# Antibody side chains against a bacterial ABM domain

The target was a bacterial ABM domain-containing protein: MSQPIYVTAKFRIKTEKLSEANALMQNLITKTLQNEENCISYTYLKNNNVENEFTSFEIWKDADAEANHWTTSHIAEALKQLPEMLETEPEINKWNRI

The starting antibody Fv, numbered sequentially along each chain, was: VH: QVQLQQSGAELSKPGASVKMSCKASGYDSTYKYIHWIKQRPGQGLEWIGYIFIEAGVAEYNQNFKDKATLTADKSSSTAYMELSSLTSEDSAVYYCARLDSGKLYWGQGTTLTVSS VL: DIQLTQSPSSLAVSAGDNVTMSCKSSQSLFDPAVGKNRLAWYQQKPGQSPKLLIYWASTRESGVPDRFTGSGSGTDFTLTISRVQVEDLAIYYCHQGNLRMTFGGGTKLEIK

The predicted pose of the binder on its target:
């Protein structure tokens, strides 16, 4: 039995790209939850203390579900835009619940 | 452990173009950026740009927008740089690099010599 | 883009001396997402690729002698080499690690 995989992807968005990035992140939330049966939870959170900083907060049924996420069409579309919106490379961590 | 293997030395003529490669291995390609850096003999390091291999999206140093073209083949995890309209000023070592956790991981460099 | 200005451009010292070199950034390099400054120092010996010495402004890379010390924050950073040795002959570059990265112009260290 595989355990659920928790993922955070933390990043900062260029100030002039914030409106576009917000729209892109909201679309990713919607598309991921609609189209990926093995996604337990998927959202983006804004840091209240750090300007332009966000993290994804993701829960996947197992490692295969998380890996399959990266092959979806909605991720492929996001990757055409999101990389140029970033100030820094995302910090991606994967976790198991204790 | 990221490993970057660059293509071999190039000898070219003025006015020609050259395409060099940087193959990434030993890491997950998700959200991975390959940077290119130029160093002429006896001179400093210049950032050329990056490419995000998964989507083929590139961003450039303004000084290289008309000189360098970055492309990628995600199936082989390989980044490419093409330099056009070569001059003697393009003779340099070109590094690819991956930035991770505050550290650059460098390829071995590709030496380009442009001679008439 | 962020500019890094290194000083001095060169210096010559005797073995055993202590050396300090500066890197100044046109913008703060503090990244609140990681709680650290995105500044690194690289050593380049003649005929070699750059070698990482210090990252996150003050963290020494594994295998780097403890006579190499990075310090500073925000816009002002310093590399200190205590008891300089002949093998420290190199050019030292600072680097800022945003996606649009930049390098300082380098400080050449010569040993008399």
């Amino acid at each position: 039995m595989s355990q659920p995989i928790y993922v955070t992807a933390k990043f900062r968005i260029k100030t002039e790209k914030l409106s576009e990035a917000n729209a892109l992140m909201q679309n990713l939330i919607t598309k991921t939850l609609q189209n990926e049966e093995n996604c337990i939870s998927y959202t983006y959170l804004k840091n209240n203390n750090v300007e332009n900083e966000f993290t994804s907060f993701e829960i996947w049924k197992d490692a295969d579900a998380e890996a399959n996420h990266w092959t979806t069409s909605h991720i492929a579309e996001a990757l055409k835009q999101l990389p140029e919106m970033l100030e820094t490379e995302p910090e991606i961590n994967k976790w198991n619940r204790i | 452990q990221v490993q970057l293997q660059q293509s071999g030395a190039e000898l070219s003529k003025p006015g020609a173009s050259v395409k060099m490669s940087c193959k990434a291995s030993g890491y997950d390609s998700t959200y991975k950026y390959i940077h290119w850096i130029k160093q002429r003999p006896g001179q400093g390091l210049e950032w050329i740009g990056y490419i995000f291999i998964e989507a083929g999206v590139a961003e450039y140093n303004q000084n290289f927008k008309d000189k360098a073209t970055l492309t990628a083949d995600k199936s082989s995890s390989t980044a490419y740089m093409e330099l056009s309209s070569l001059t003697s000023e393009d003779s340099a070592v070109y590094y690819c690099a991956r930035l991770d956790s505050g550290k650059l991981y460098w390829g071995q460099g590709t030496t380009l010599t442009v001679s008439s | 883009d962020i500019q890094l200005t290194q000083s001095p451009s060169s210096l010559a010292v005797s073995a055993g001396d202590n050396v300090t070199m500066s890197c100044k950034s046109s913008q703060s390099l503090f990244d609140p997402a990681v709680g650290k400054n995105r500044l690194a120092w690289y050593q380049q010996k003649p005929g070699q690729s750059p070698k990482l010495l210090i990252y996150w402004a003050s963290t020494r890379e594994s295998g780097v002698p403890d006579r190499f010390t990075g310090s500073g924050s925000g816009t002002d950073f310093t590399l200190t080499i205590s008891r300089v040795q002949v093998e420290d002959l190199a050019i030292y570059y600072c680097h800022q690690g945003n996606l649009r990265m930049t390098f300082g112009g380098g400080t050449k260290l010569e040993i008399k």

All structures and binding effects described here were computed, not measured.

## CDR-L3 and the heavy-chain loops

The first candidate carried light Asn98→Leu, in CDR-L3, where the asparagine only grazed the target's Arg12, Glu87 and Thr88. The replacement was predicted to be harmless but no real gain, so the starting design remained the incumbent. Leucine rested against Glu87, a contact that apparently added little here.

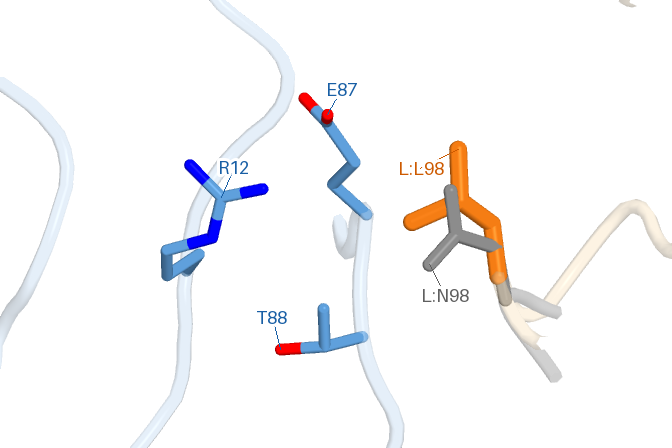
Light Asn98→Leu beside target Arg12, Glu87 and Thr88, with the old side chain gray, the new one orange and target residues blue. Each close-up shows one of several predicted models, with close polar atoms joined by dashes; the discussion ignores those that don't recur across predictions.

Heavy Phe52→Ile changed a CDR-H2 ring that lay against the target's Leu79 and Pro83. Predicted binding was weaker. The complex could not be modelled reliably, but a smaller, branched side chain may have covered this greasy patch less well.

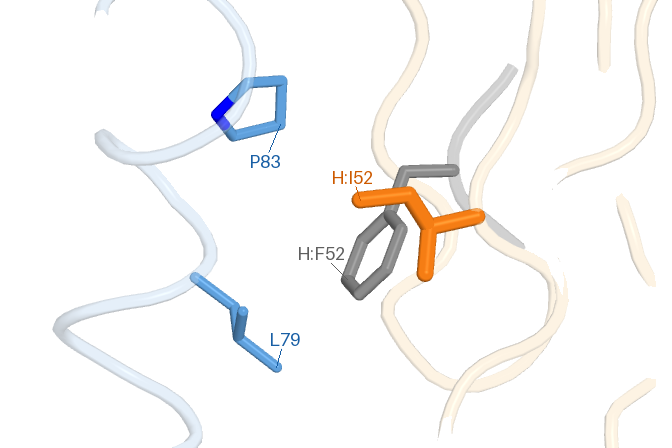
Heavy Phe52→Ile with target Leu79 and Pro83.

In CDR-H1, heavy Thr30→Gly removed a side chain that touched the target's Trp70. Predicted binding hardly moved, and the incumbent stayed. Glycine just brushed target Ile92, while heavy Val57 picked up target Glu84 and light Asp31 nestled against target Arg12. The threonine seemed dispensable, or else these gains offset its loss.

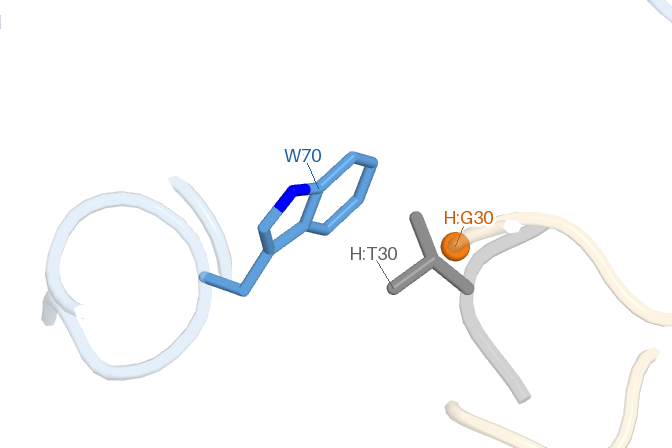
Heavy Thr30→Gly with target Trp70.

Heavy Tyr33→Met, in the same loop, replaced a ring that spanned the target's Pro83, Glu89 and Pro90. This was predicted to destabilize the complex. No dependable pose emerged; perhaps flexible methionine was a poor substitute for a flat aromatic face against prolines.

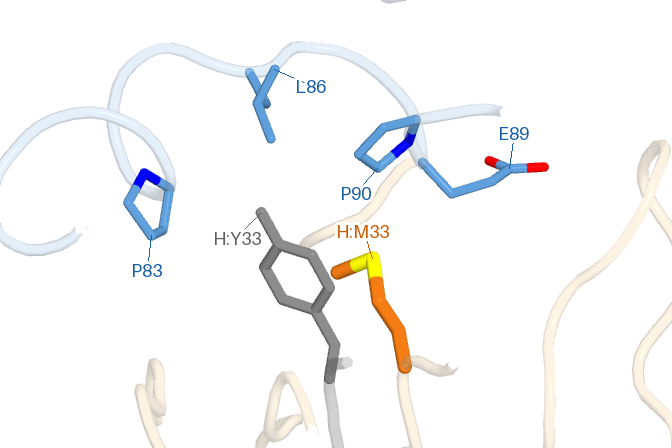
Heavy Tyr33→Met with target Pro83, Leu86, Glu89 and Pro90.

Heavy Arg98→Glu reversed a CDR-H3 charge that formed a salt bridge with the target's Glu89. The replacement was predicted to be harmful. The geometry was left uncertain, though repulsion between two acids was a natural explanation.

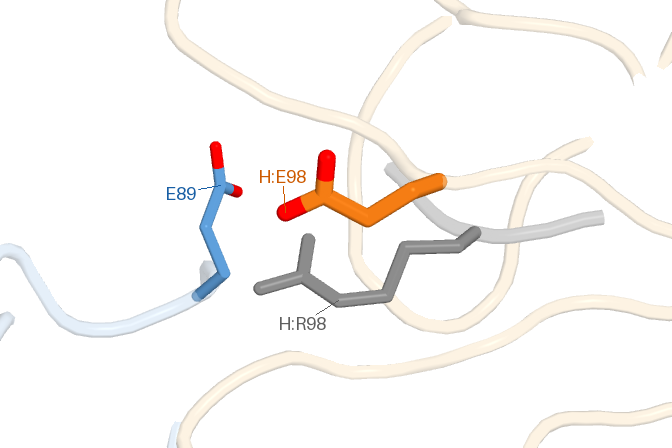
Heavy Arg98→Glu with target Glu89.

## Around CDR-H2

Heavy Glu54→Lys reversed another charge, at a residue that leaned on the target's Leu79. Predicted binding was stronger, and this candidate became the incumbent.

The antibody shifted, and the lysine settled against target Trp70. Heavy Phe52 moved from Leu79 to that same tryptophan. Heavy Tyr31 left target Pro90, gaining a hydrogen bond to Glu66 and contact with Lys94, and heavy Tyr33 let go of target Pro83. A long, positive side chain plausibly suited the tryptophan ring and the nearby acid, although the benefit may have come from the whole rearrangement.

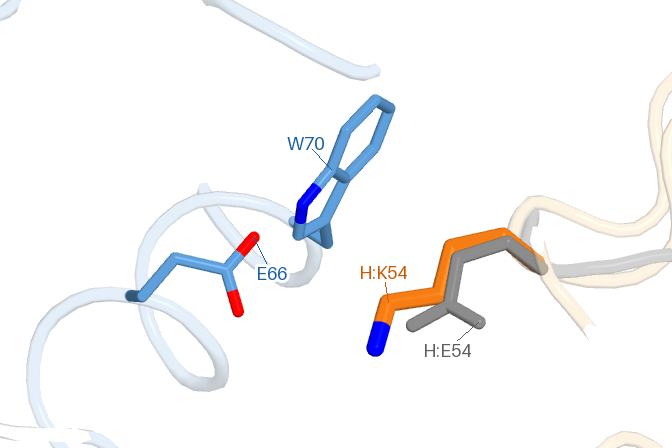
Heavy Glu54→Lys with target Glu66 and Trp70, the old binder overlaid on the new pose.

Next came heavy Ala58→Ser, at a CDR-H2 position with no lasting contact with the target. It was predicted to stabilize the complex greatly, and the new incumbent carried heavy Glu54→Lys/Ala58→Ser. Serine made no consistent contact either, so the contacts did not explain the gain.

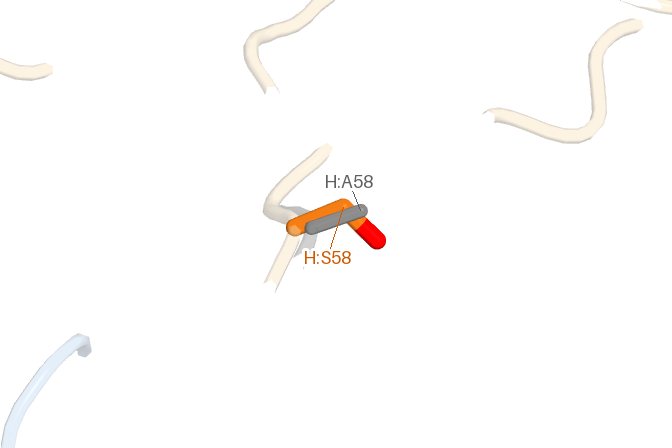
Heavy Ala58→Ser, with no target residue near enough to draw.

## The target loop from Glu87 to Pro90

Heavy Tyr33→Asn altered the ring that now rested on the target's Glu89 and Pro90. Predicted binding was much weaker. Asparagine touched Glu89 and hydrogen-bonded to it, but no longer reached Pro90. The new bond apparently could not pay for the lost aromatic surface.

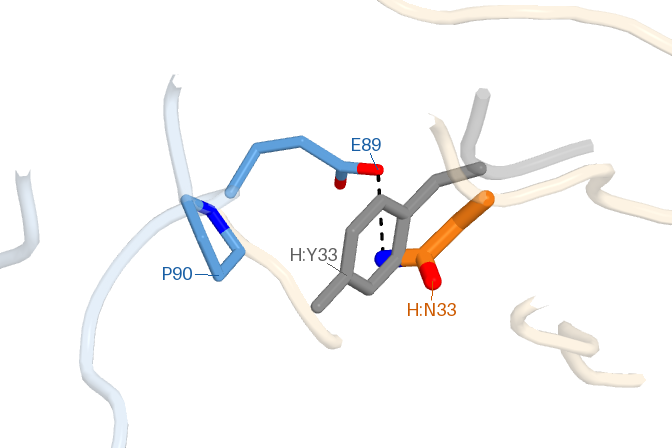
Heavy Tyr33→Asn with target Glu89 and Pro90.

Light Asn98→Arg replaced an amide that, in this incumbent, hydrogen-bonded to the target's Glu87. It was predicted to be very harmful. Arginine lay against Glu87 and even formed a salt bridge with it, so the contacts offered no clear cause. One possibility was that another positive charge was unwelcome in the neighbourhood of target Arg12.

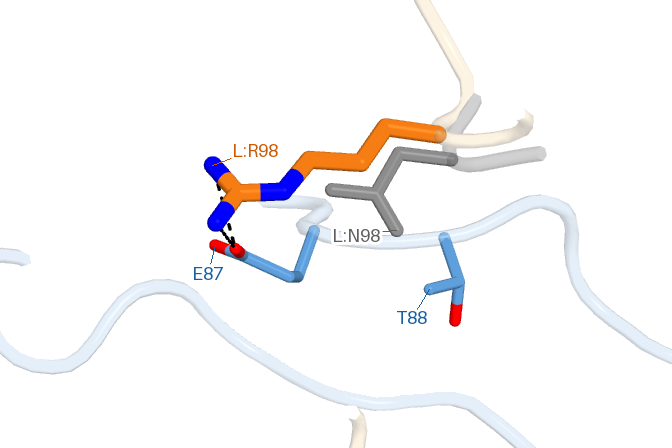
Light Asn98→Arg with target Glu87 and Thr88.

## CDR-H1 along the target

Heavy Tyr31→Phe removed the hydroxyl from a residue that hydrogen-bonded to the target's Glu66 and lay against Trp70, Ile92 and Lys94. The replacement was predicted to destabilize the complex severely.

The pose changed: phenylalanine kept Trp70 but otherwise sat among the target's Leu79, Leu82, Leu86 and Pro90. Heavy Phe52 returned to target Leu79, heavy Tyr33 traded target Pro90 for Pro83, and heavy His35 lost its hydrogen bond to target Glu89. The hydroxyl probably held the ring in place, and without it the ring slid toward greasier surroundings.

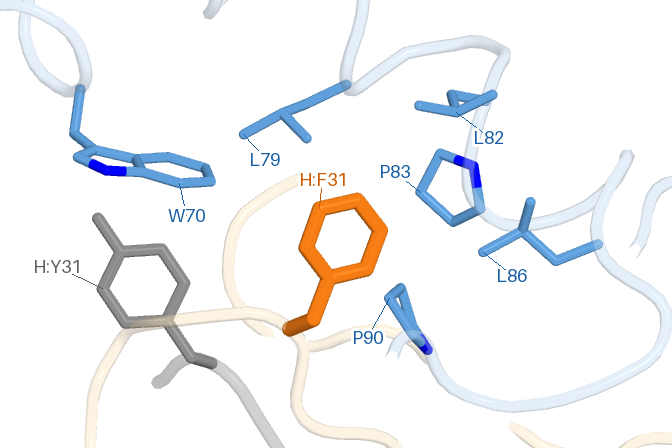
Heavy Tyr31→Phe with target Trp70, Leu79, Leu82, Pro83, Leu86 and Pro90, the old binder overlaid on the new pose.

Heavy Asp28→Gly took away a salt bridge to the target's Lys94. Predicted binding became far weaker. Glycine made no sustained contact, and as the antibody moved, heavy Tyr31 lost target Glu66, Ile92 and Lys94, while heavy Tyr33 and Phe52 met target Pro83. The charge pair likely anchored this end of the loop, though glycine's flexibility may also have mattered.

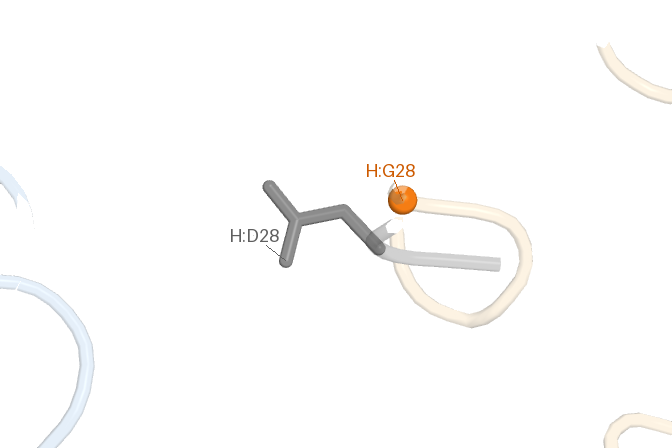
Heavy Asp28→Gly, the old binder overlaid on the new pose, with no target residue near enough to draw.

Heavy Tyr33→His put a smaller, more polar ring where tyrosine covered the target's Glu89 and Pro90. This was predicted to be strongly harmful. Histidine touched Glu89 and hydrogen-bonded to it through both backbone and side chain, but lost Pro90. As with asparagine, polar bonds seemed a poor exchange for tyrosine's breadth.

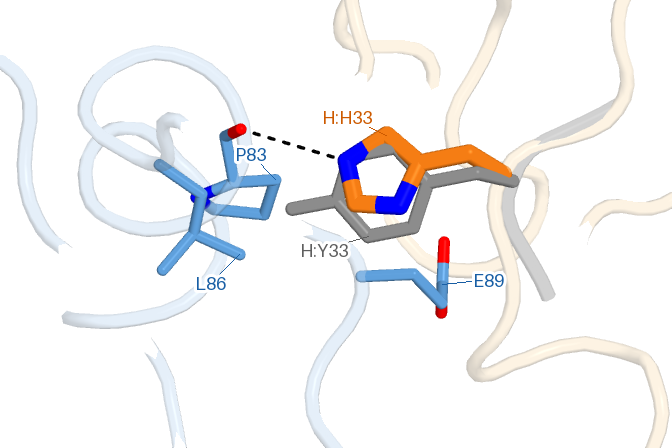
Heavy Tyr33→His with target Pro83, Leu86 and Glu89, the old binder overlaid on the new pose.

## Either side of Glu87 and Glu89

Light Asn98→Leu was tried again, now at the expense of the hydrogen bond to the target's Glu87. This time it was predicted to be helpful, and it joined the two heavy-chain replacements in a new incumbent.

Leucine again lay against Glu87. In CDR-L1, light Ala33 gained contact with target Val50, although light Arg38 came close to the like-charged target Arg12. Uncharged packing may have suited this spot better than an amide or arginine, but only once the heavy-chain changes had repositioned the antibody.

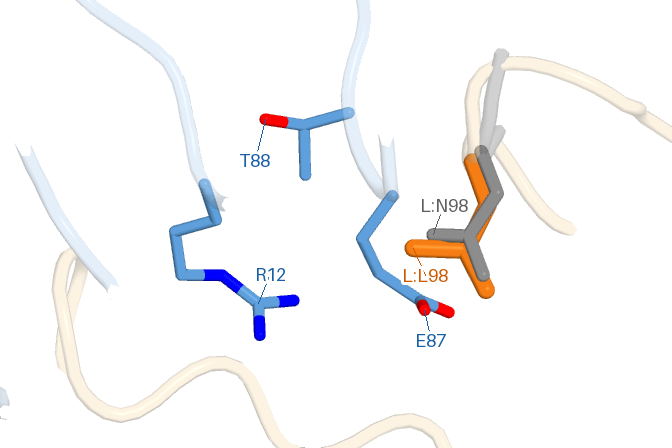
Light Asn98→Leu with target Arg12, Glu87 and Thr88.

Heavy Tyr33→His was also repeated on this background, where tyrosine still lay on the target's Glu89 and Pro90. Once more, predicted binding was much weaker. Histidine touched and hydrogen-bonded to both Glu89 and Pro83, the latter through the proline's backbone. The antibody shifted, taking heavy Phe52 to target Leu79 and Pro83 and pulling heavy Tyr31 off target Glu66, Ile92 and Lys94. The larger ring thus appeared to support the whole arrangement.

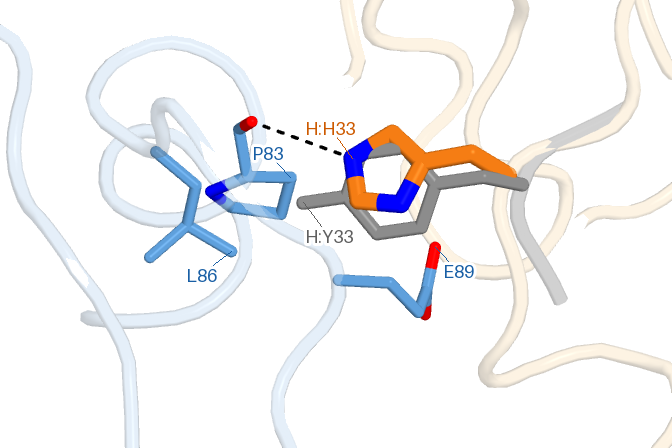
Heavy Tyr33→His with target Pro83, Leu86 and Glu89, the old binder overlaid on the new pose.

## CDR-H2 beside Trp70

Heavy Lys54→Tyr exchanged the lysine on the target's Trp70 for a ring. The complex was predicted to be greatly destabilized. Tyrosine went instead to target Ala76 and Leu79, and in the shifted pose heavy Asp28 lost its salt bridge and heavy Tyr31 its bond to Glu66. Like the original glutamate, tyrosine sat by Leu79, suggesting that lysine's charge and reach favored the Trp70 arrangement.

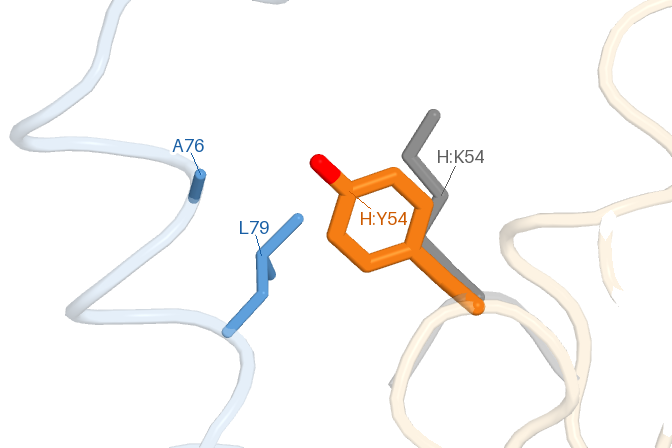
Heavy Lys54→Tyr with target Ala76 and Leu79, the old binder overlaid on the new pose.

Heavy Phe52→Tyr added a hydroxyl to the ring lying against the target's Trp70 and Ile92. It was predicted to be highly harmful. The ring moved to target Leu79 and Pro83, heavy Lys54 followed to Leu79, and the polar links from heavy Asp28 and Tyr31 to target Lys94 and Glu66 broke. The hydroxyl may have found neither room nor a partner in the hydrophobic site.

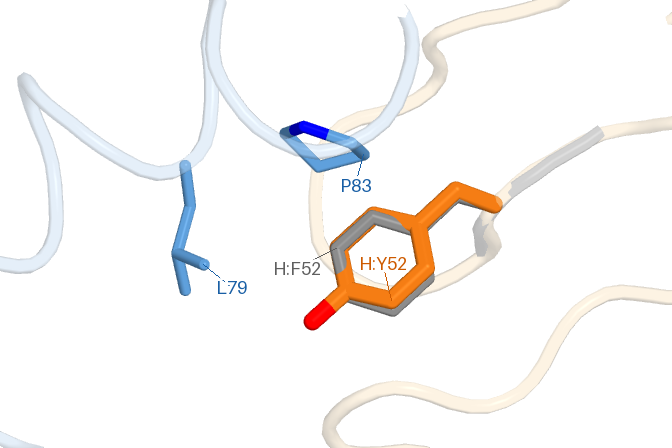
Heavy Phe52→Tyr with target Leu79 and Pro83, the old binder overlaid on the new pose.

## What the target wants

The best design carried heavy Glu54→Lys/Ala58→Ser and light Asn98→Leu. Its interface was modelled with confidence, and its predicted binding was far stronger than at the start: VH: QVQLQQSGAELSKPGASVKMSCKASGYDSTYKYIHWIKQRPGQGLEWIGYIFIKAGVSEYNQNFKDKATLTADKSSSTAYMELSSLTSEDSAVYYCARLDSGKLYWGQGTTLTVSS VL: DIQLTQSPSSLAVSAGDNVTMSCKSSQSLFDPAVGKNRLAWYQQKPGQSPKLLIYWASTRESGVPDRFTGSGSGTDFTLTISRVQVEDLAIYYCHQGLLRMTFGGGTKLEIK

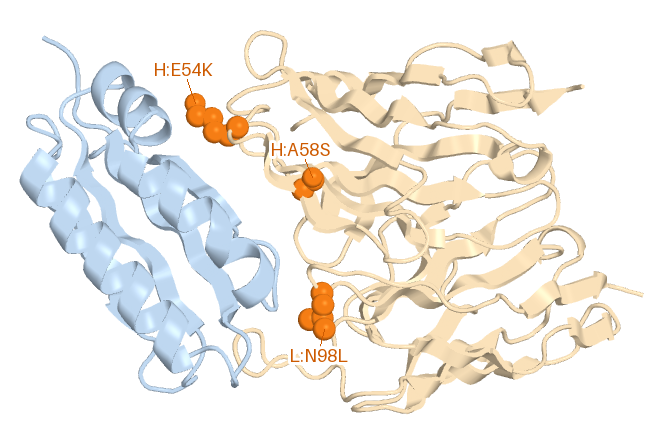
The whole final complex, with the target pale blue, the binder pale orange and side chains that differ from the start as orange spheres.

On the heavy chain, the predictions favored phenylalanine at 52 and lysine at 54 against the target's Trp70. They favored an acid at 28 for target Lys94, a tyrosine at 31 with its hydroxyl on target Glu66, and another at 33 across target Glu89 and Pro90. Serine at heavy 58 was strongly preferred, for no visible reason.

On the light chain, they favored leucine at 98 against target Glu87, given those heavy-chain changes. Light Asp31 paired with target Arg12, and light Leu99 lay along the target loop from Leu86 to Glu89, but neither was varied.

The predictions argued against shrinking heavy Tyr33 or Phe52, removing the hydroxyl at heavy 31, adding one at heavy 52, or trading heavy Asp28 for glycine or heavy Lys54 for tyrosine. They also disfavored arginine at light 98 and, in the starting design, glutamate at heavy 98. Above all, they favored keeping the heavy loops seated around the target's Glu66, Trp70 and Lys94: every candidate that slid from there toward Leu79 and Pro83 was predicted to bind much more weakly, whatever new contacts it made.